# Mutations in a minibinder against ribosomal silencing factor RsfS

The target was ribosomal silencing factor RsfS from Candidatus Bipolaricaulota.

Target sequence: MSGPERALLDRAAALLAAKKGARLTVVDVGASSIPTSYFLIASGENPVHVRALGNELLAKMPLAPRRVEGMREGRWALLDYGDFVVHLFHDEVRAFYDIEGIWPQTQVTPWTGLHTSPPSV

Starting binder sequence: SERAVRRAVANVAMEILVRARREIPIEVERFLDVLAAALREARRRGLTEPEEAAEFVAEALEEFVEEAKREYYRRRRRGGGPPR

Structure prediction before any mutation:
């Protein structure tokens, strides 16, 4: 999976970052039996923020997701774009399940979008 | 460790949810309720190994998904024509 699908994922990630989504992470799940190529994971600080992140995608992505789930409670929202799936977690849920630790680093890429180079880089 | 258990449980939950949703609609809120309940029960039973806890939770989640699949396909048969 490459090209147009990745461009749509990058568009979604940029929108989430612009809405202050935290710890944006791309996971390559294409080698698994899961019927998608990537997960895009982001966090919101509270349920209202999670809903705002999801609504930003609904308002501004160039196409609608196949399915949107979990927006009501804002603890784990899921927007399925087919070739990739967006997972939006409330900070508390992400920490409880240690979502960041699920996959080996070979499958995981932090998404930064803007490569700022502070002295520590 | 407890962290490793939570990771393993979340991993199987994410895989099951994505796979199931591609076939049928799944209410994530209900899925999360089952996940939380299954994790609590795994801990009550003393399932402290990540693989063991993940298998227990996965079975609960798959059962939920299978029930949802049966309901979904039952409706499609009935909605597609006269009683069969």
């Amino acid at each position: 999976m490459s090209g147009p699908e990745r461009a749509l994922l990058d568009r979604a990630a940029a929108l989430l970052a612009a809405k202050k989504g935290a710890r944006l992470t791309v996971v390559d799940v294409g080698a698994s039996s899961i019927p998608t190529s990537y997960f895009l994971i982001a966090s919101g600080e509270n349920p209202v923020h999670v809903r705002a992140l999801g609504n930003e995608l609904l308002a501004k992505m160039p196409l609608a997701p196949r399915r949107v789930e979990g927006m009501r409670e804002g603890r784990w929202a899921l927007l399925d774009y087919g070739d990739f799936v967006v997972h939006l977690f409330h900070d508390e849920v992400r920490a409880f399940y240690d979502i960041e630790g699920i996959w080996p680093q070979t499958q995981v890429t932090p998404w930064t979008g803007l490569h700022t180079s502070p002295p520590s880089v | 460790s407890e962290r490793a258990v939570r990771r393993a449980v979340a991993n199987v939950a994410m895989e099951i949810l994505v796979r199931a949703r591609r076939e049928i609609p799944i209410e994530v809120e209900r899925f999360l309720d089952v996940l939380a309940a299954a994790l609590r029960e795994a801990r009550r039973r003393g399932l402290t190994e990540p693989e063991e806890a993940a298998e227990f939770v996965a079975e609960a989640l798959e059962e939920f998904v299978e029930e949802a699949k049966r309901e979904y396909y039952r409706r499609r048969r009935r909605g597609g024509g006269p009683p069969r």

All structures and binding changes described here were computed predictions, not experimental observations.

## R7E

Binder Arg7, in helix 1, lay against target Asp98 and Gly101 and formed a salt bridge with the aspartate. There was reason to expect that R7E would make binding much weaker than in the starting design. The variant could not be placed reliably on the target and was dropped. Reversing the charge probably turned attraction to Asp98 into repulsion.

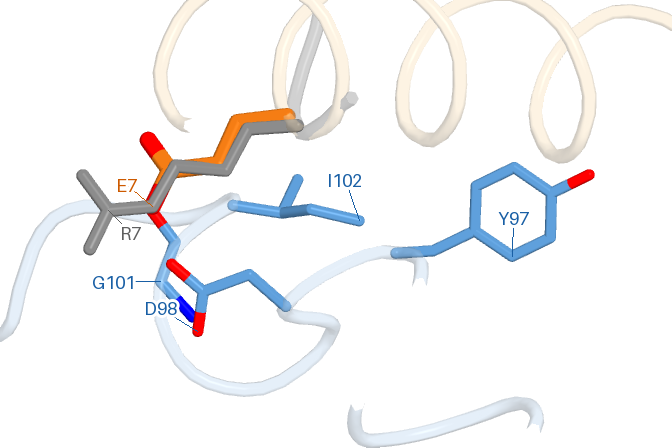
R7E laid onto the earlier pose, with the old side chain in gray, the new one in orange and target Tyr97, Asp98, Gly101 and Ile102 in blue. Here and below, any dashes link polar atoms that lie close in one sampled model; the text goes by what most predictions agree on, which may be fewer bonds.

## E29D

Binder Glu29, in helix 2, touched target Glu73, bringing two negative charges close together. In the model, E29D seemed favorable to binding, and it was carried forward. Asp29 remained beside Glu73 but added a backbone hydrogen bond with target Arg75. Since the repulsion persisted, the gain may have come from the shorter side chain allowing a closer fit.

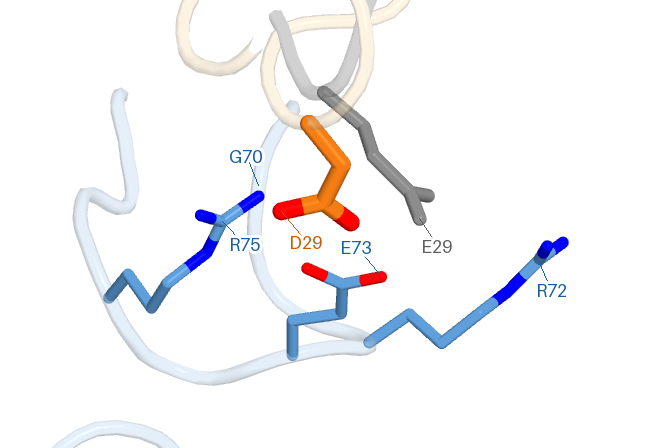
E29D beside target Gly70, Arg72, Glu73 and Arg75.

## R6A

Binder Arg6, in helix 1, rested on target Phe96. In brief, the prediction for R6A was much worse than for the best design so far. Alanine only grazed target Phe96 and Tyr97, and binder Val9 lost contact with Tyr97. Arginine's long side chain probably covered these aromatic rings, and a new salt bridge between binder Asp29 and target Arg75 did not compensate. Arg6 was kept.

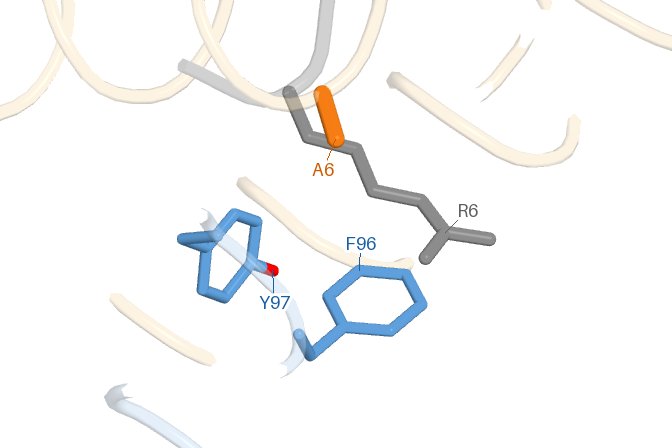
R6A beside target Phe96 and Tyr97.

## D29S

Binder Asp29 touched target Glu73 and shared a backbone hydrogen bond with target Arg75. When D29S was modeled, the complex was greatly destabilized, so Asp29 stayed. Serine still touched Glu73, now without repulsion, but the hydrogen bond disappeared. Shortness alone was apparently insufficient, and the results for glutamate, aspartate and serine together suggested a preference for a short acidic side chain near Arg75.

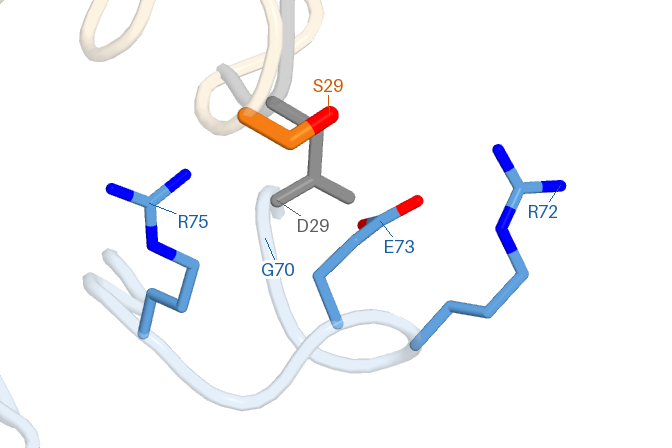
D29S beside target Gly70, Arg72, Glu73 and Arg75.

## L35A

Binder Leu35, in helix 2, packed against target Tyr97. The predicted effect of L35A on affinity was strongly detrimental, and leucine was retained. No dependable arrangement of the complex emerged, leaving the new contacts unknown. Alanine was probably too small to maintain hydrophobic contact with the tyrosine ring.

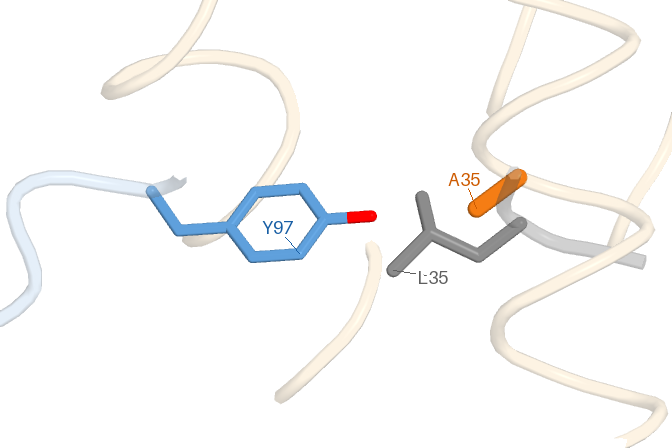
L35A beside target Tyr97.

## V28Y

Binder Val28, in helix 2, sat against target Glu69, Gly70 and Trp76. The V28Y variant was predicted to associate less readily than the best design so far and was set aside. Tyrosine kept those neighbors and added a hydrogen bond to the Trp76 backbone. However, binder Val9 and Leu17 lost contact with target Tyr97 and Trp76, respectively, and binder Asp29 lost its hydrogen bond with target Arg75. The bulky ring may have displaced both helices.

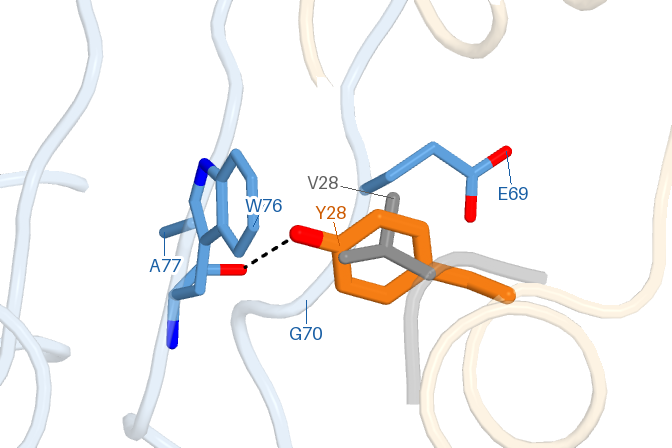
V28Y beside target Glu69, Gly70, Trp76 and Ala77.

## R7L

In the best design so far, binder Arg7 touched target Asp98, Gly101 and Ile102, making a salt bridge to Asp98 and a hydrogen bond to the Gly101 backbone. Modeling gave reason to expect far weaker binding with R7L, which was not kept. As with glutamate, the binder's placement became uncertain. Because an uncharged replacement also fared badly, the loss of arginine's polar interactions probably mattered even without added repulsion.

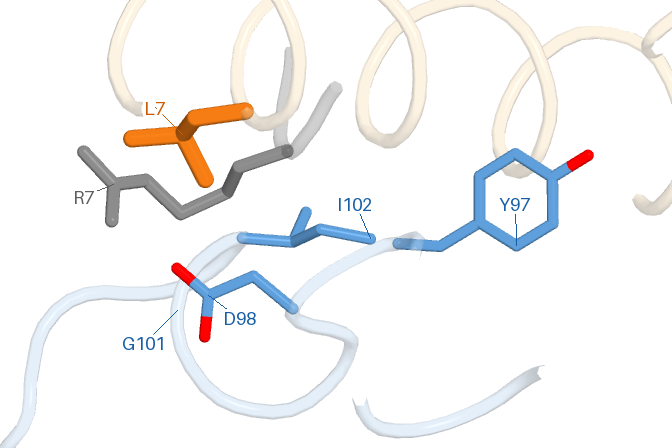
R7L beside target Tyr97, Asp98, Gly101 and Ile102.

## N11K

Binder Asn11, in helix 1, contacted target Ile102. Placed in the best design so far, N11K appeared favorable to predicted binding, and it was carried forward with E29D. Lysine touched the same residue, while binder Arg19 gained a hydrogen bond to target Ser33 and binder Phe31 met target Trp76. Lysine's hydrocarbon stem may suit isoleucine better than a short amide does, although the local contacts did not explain the gain.

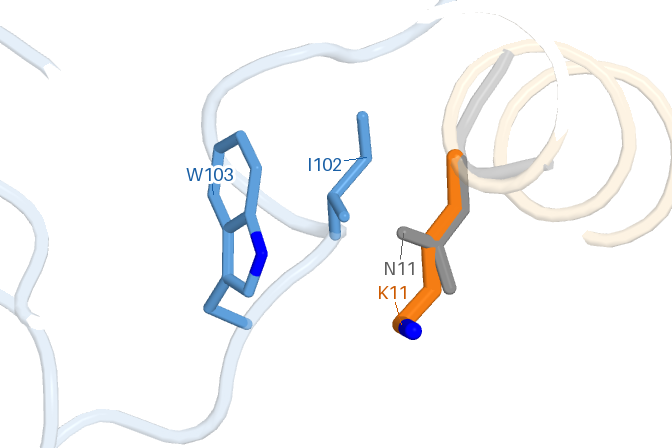
N11K beside target Ile102 and Trp103.

## L35E

Binder Leu35 presented a nonpolar surface to target Tyr97. The computed verdict on L35E was, in short, far worse, and the mutation was dropped. Glutamate still touched Tyr97 and formed a hydrogen bond with it, but binder Arg3, Val9 and Arg22 lost packing against target Asp98, Tyr97 and Asp80, respectively. Partly burying a charge probably cost more than the hydrogen bond returned. Together with L35A, this suggested a need for both size and hydrophobicity.

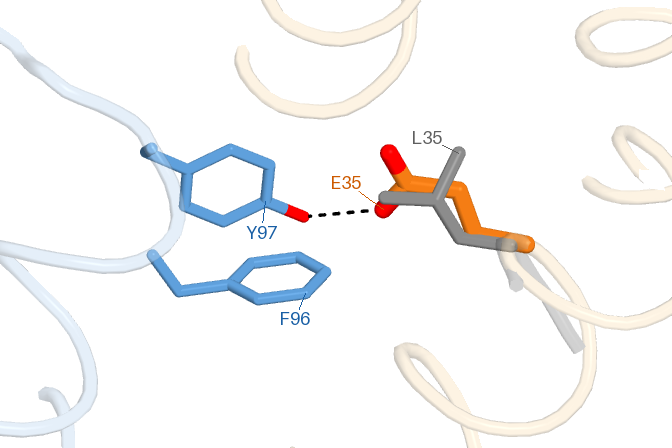
L35E beside target Phe96 and Tyr97, with the old binder laid onto the new pose.

## V28F

Binder Val28 still lay against target Glu69, Gly70 and Trp76. With V28F, the modeled complex was severely destabilized, so valine remained. Phenylalanine reached the same residues, but binder Val9, Leu17 and Arg22 no longer packed against target Tyr97, Trp76 and Asp80, respectively. Both aromatic replacements thus disturbed helix 1 contacts, suggesting that this site had too little room for a ring.

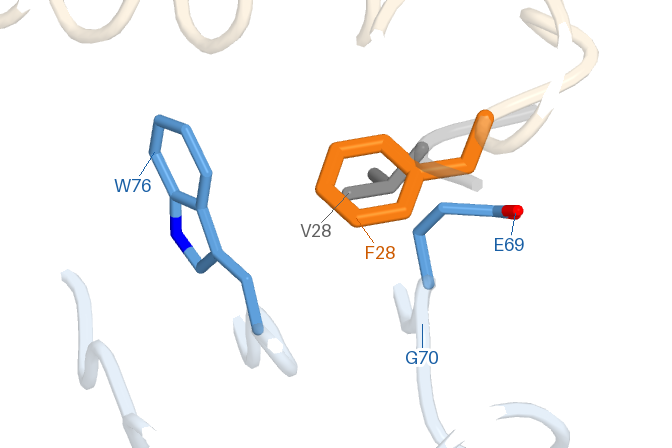
V28F beside target Glu69, Gly70 and Trp76.

## R19A

Binder Arg19, in helix 1, formed a hydrogen bond with Ser33 in a target loop. No appreciable effect on affinity was predicted for R19A, and it was not adopted. Alanine made no consistent contact with the target. The hydrogen bond therefore seemed dispensable and was unlikely to account for the benefit of N11K.

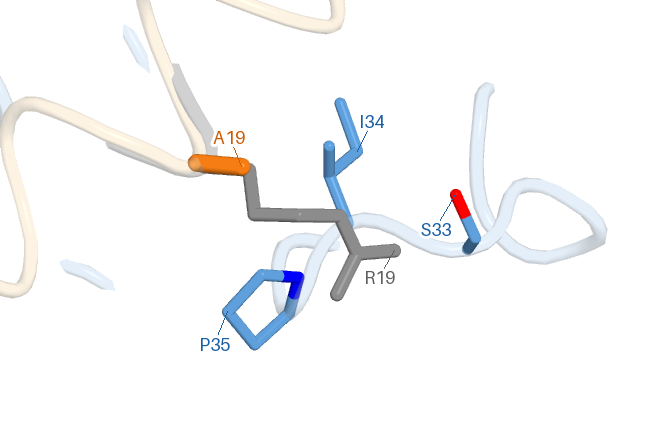
R19A near target Ser33, Ile34 and Pro35.

## R22H

Binder Arg22, in helix 1, formed hydrogen bonds to the backbones of target Pro35 and Gly82 and a salt bridge with target Asp80. It also packed against Pro35 and Asp80, close to the positive charge of target Arg66. The R22H variant was predicted to associate about as readily as the best design so far, which stayed unchanged.

Histidine kept only the Pro35 packing, while binder Arg21 gained contact with target Leu78 and lost a backbone hydrogen bond with target Arg67. Relief of the repulsion from Arg66 may have offset the lost polar bonds.

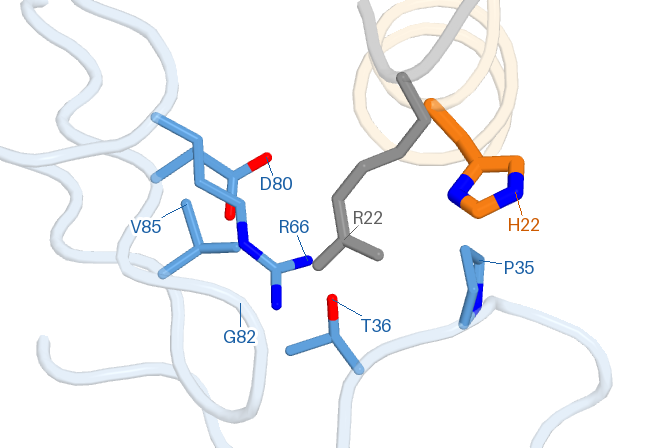
R22H among target Pro35, Thr36, Arg66, Asp80, Gly82 and Val85.

## R30E

Binder Arg30, in helix 2, formed a salt bridge with target Glu73 but also lay near target Arg72 and Arg75. R30E was expected to make binding neither noticeably stronger nor weaker, and it was not carried forward. Glutamate had no lasting target contact, and binder Glu27 came near the similarly charged target Glu69. The arginine's attractions and repulsions may have roughly canceled in this patch of mixed charge.

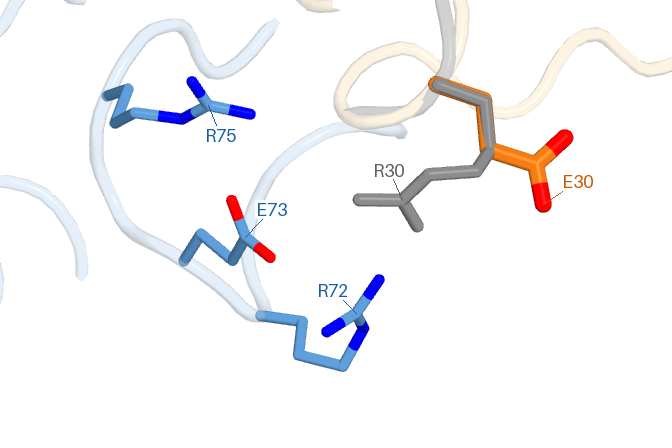
R30E near target Arg72, Glu73 and Arg75.

## E23Q

Binder Glu23, in helix 1, only brushed target Arg67. In the best design so far, E23Q seemed inconsequential for modeled binding, and glutamate was left in place. Glutamine found no steady partner on the target, consistent with a position too peripheral for its charge to matter much.

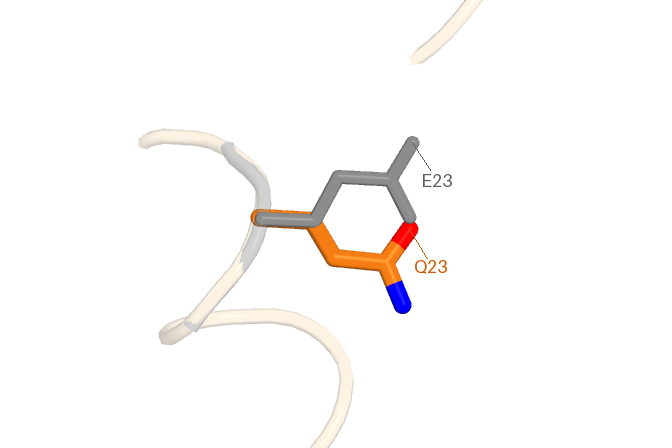
E23Q, with no target residue close enough to be drawn.

## K11P

Binder Lys11 rested on target Ile102 from within helix 1. Put simply, the prediction for K11P was much worse, and lysine was kept. Proline touched target Ile102 and Trp103, but other contacts were rearranged. Among the changes, binder Val9 and Ala10 left target Tyr97, binder Leu39 reached it, and binder Arg22 lost packing against target Pro35. Proline cannot donate a backbone hydrogen bond, so it probably distorted the helix.

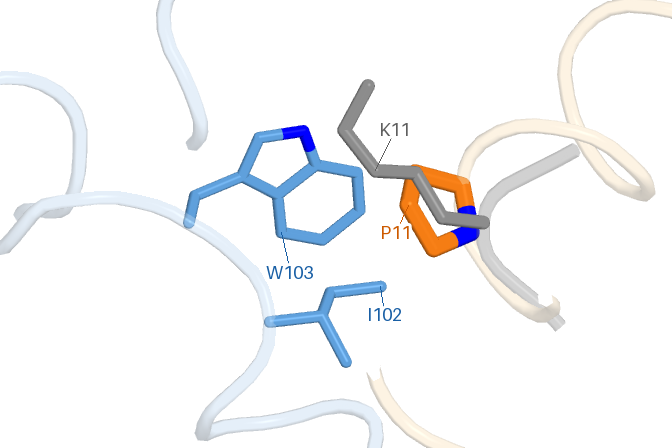
K11P beside target Ile102 and Trp103.

## R21V

Binder Arg21, in helix 1, lay against target Arg67 and Glu69. It formed a salt bridge with Glu69 and a backbone hydrogen bond with Arg67, whose positive charge was close to its own. When R21V was modeled, the complex was greatly stabilized, and the mutation was kept.

Valine preserved the backbone hydrogen bond and the Glu69 packing, and it also contacted target Leu78. Removing the repulsion and placing a compact hydrophobic group on the target's strands probably outweighed the lost salt bridge.

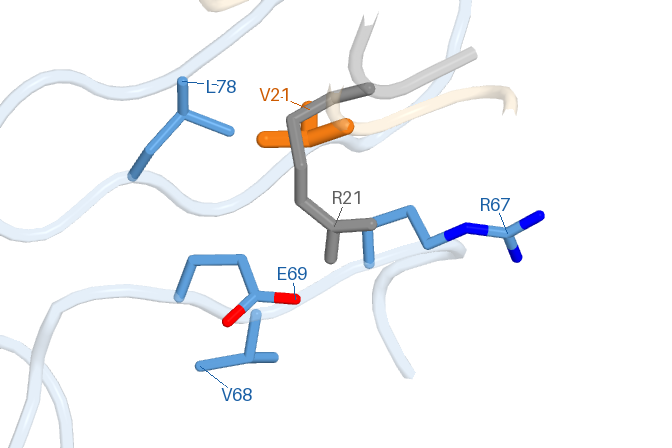
R21V beside target Arg67, Val68, Glu69 and Leu78.

## E29D, N11K and R21V combined

The best design overall carried E29D, N11K and R21V. It was predicted to bind far better than the starting design, and its interface was modeled with confidence.

Final binder sequence: SERAVRRAVAKVAMEILVRAVREIPIEVDRFLDVLAAALREARRRGLTEPEEAAEFVAEALEEFVEEAKREYYRRRRRGGGPPR

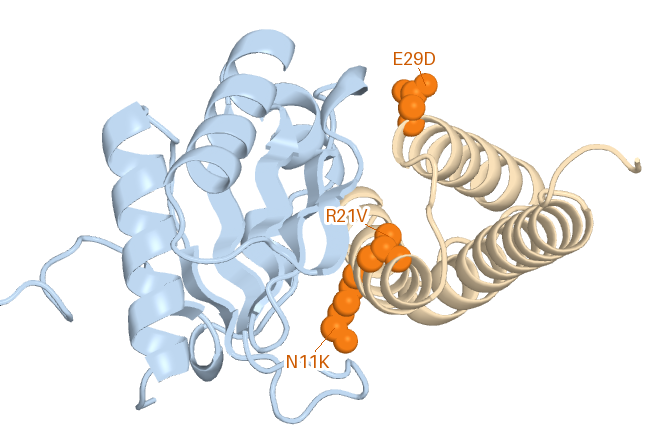
The whole final complex, with the target in pale blue, the binder in pale orange and the side chains changed by N11K, R21V and E29D as orange spheres.

The predictions favored a binder that covered target Phe96 and Tyr97 with a long side chain at position 6 and a sizable hydrophobic one at position 35, while binder Arg7 paired with target Asp98. Compact valines suited binder positions 21 and 28, near target Leu78 and Trp76, respectively. Aspartate was preferred at position 29, beside target Arg75, and lysine at position 11, beside target Ile102. Binder Met14, Leu17, Val18 and Leu32 covered a hydrophobic surface including target Phe39, Trp76 and Leu78, although no variant tested them.

Binder positions 19, 22, 23 and 30 tolerated the mutations tried, even where polar bonds were lost. The predictions argued against removing the positive charge at position 7, trimming position 6 or 35 to alanine, and introducing an acid at 35, an aromatic ring at 28, serine at 29 or proline at 11.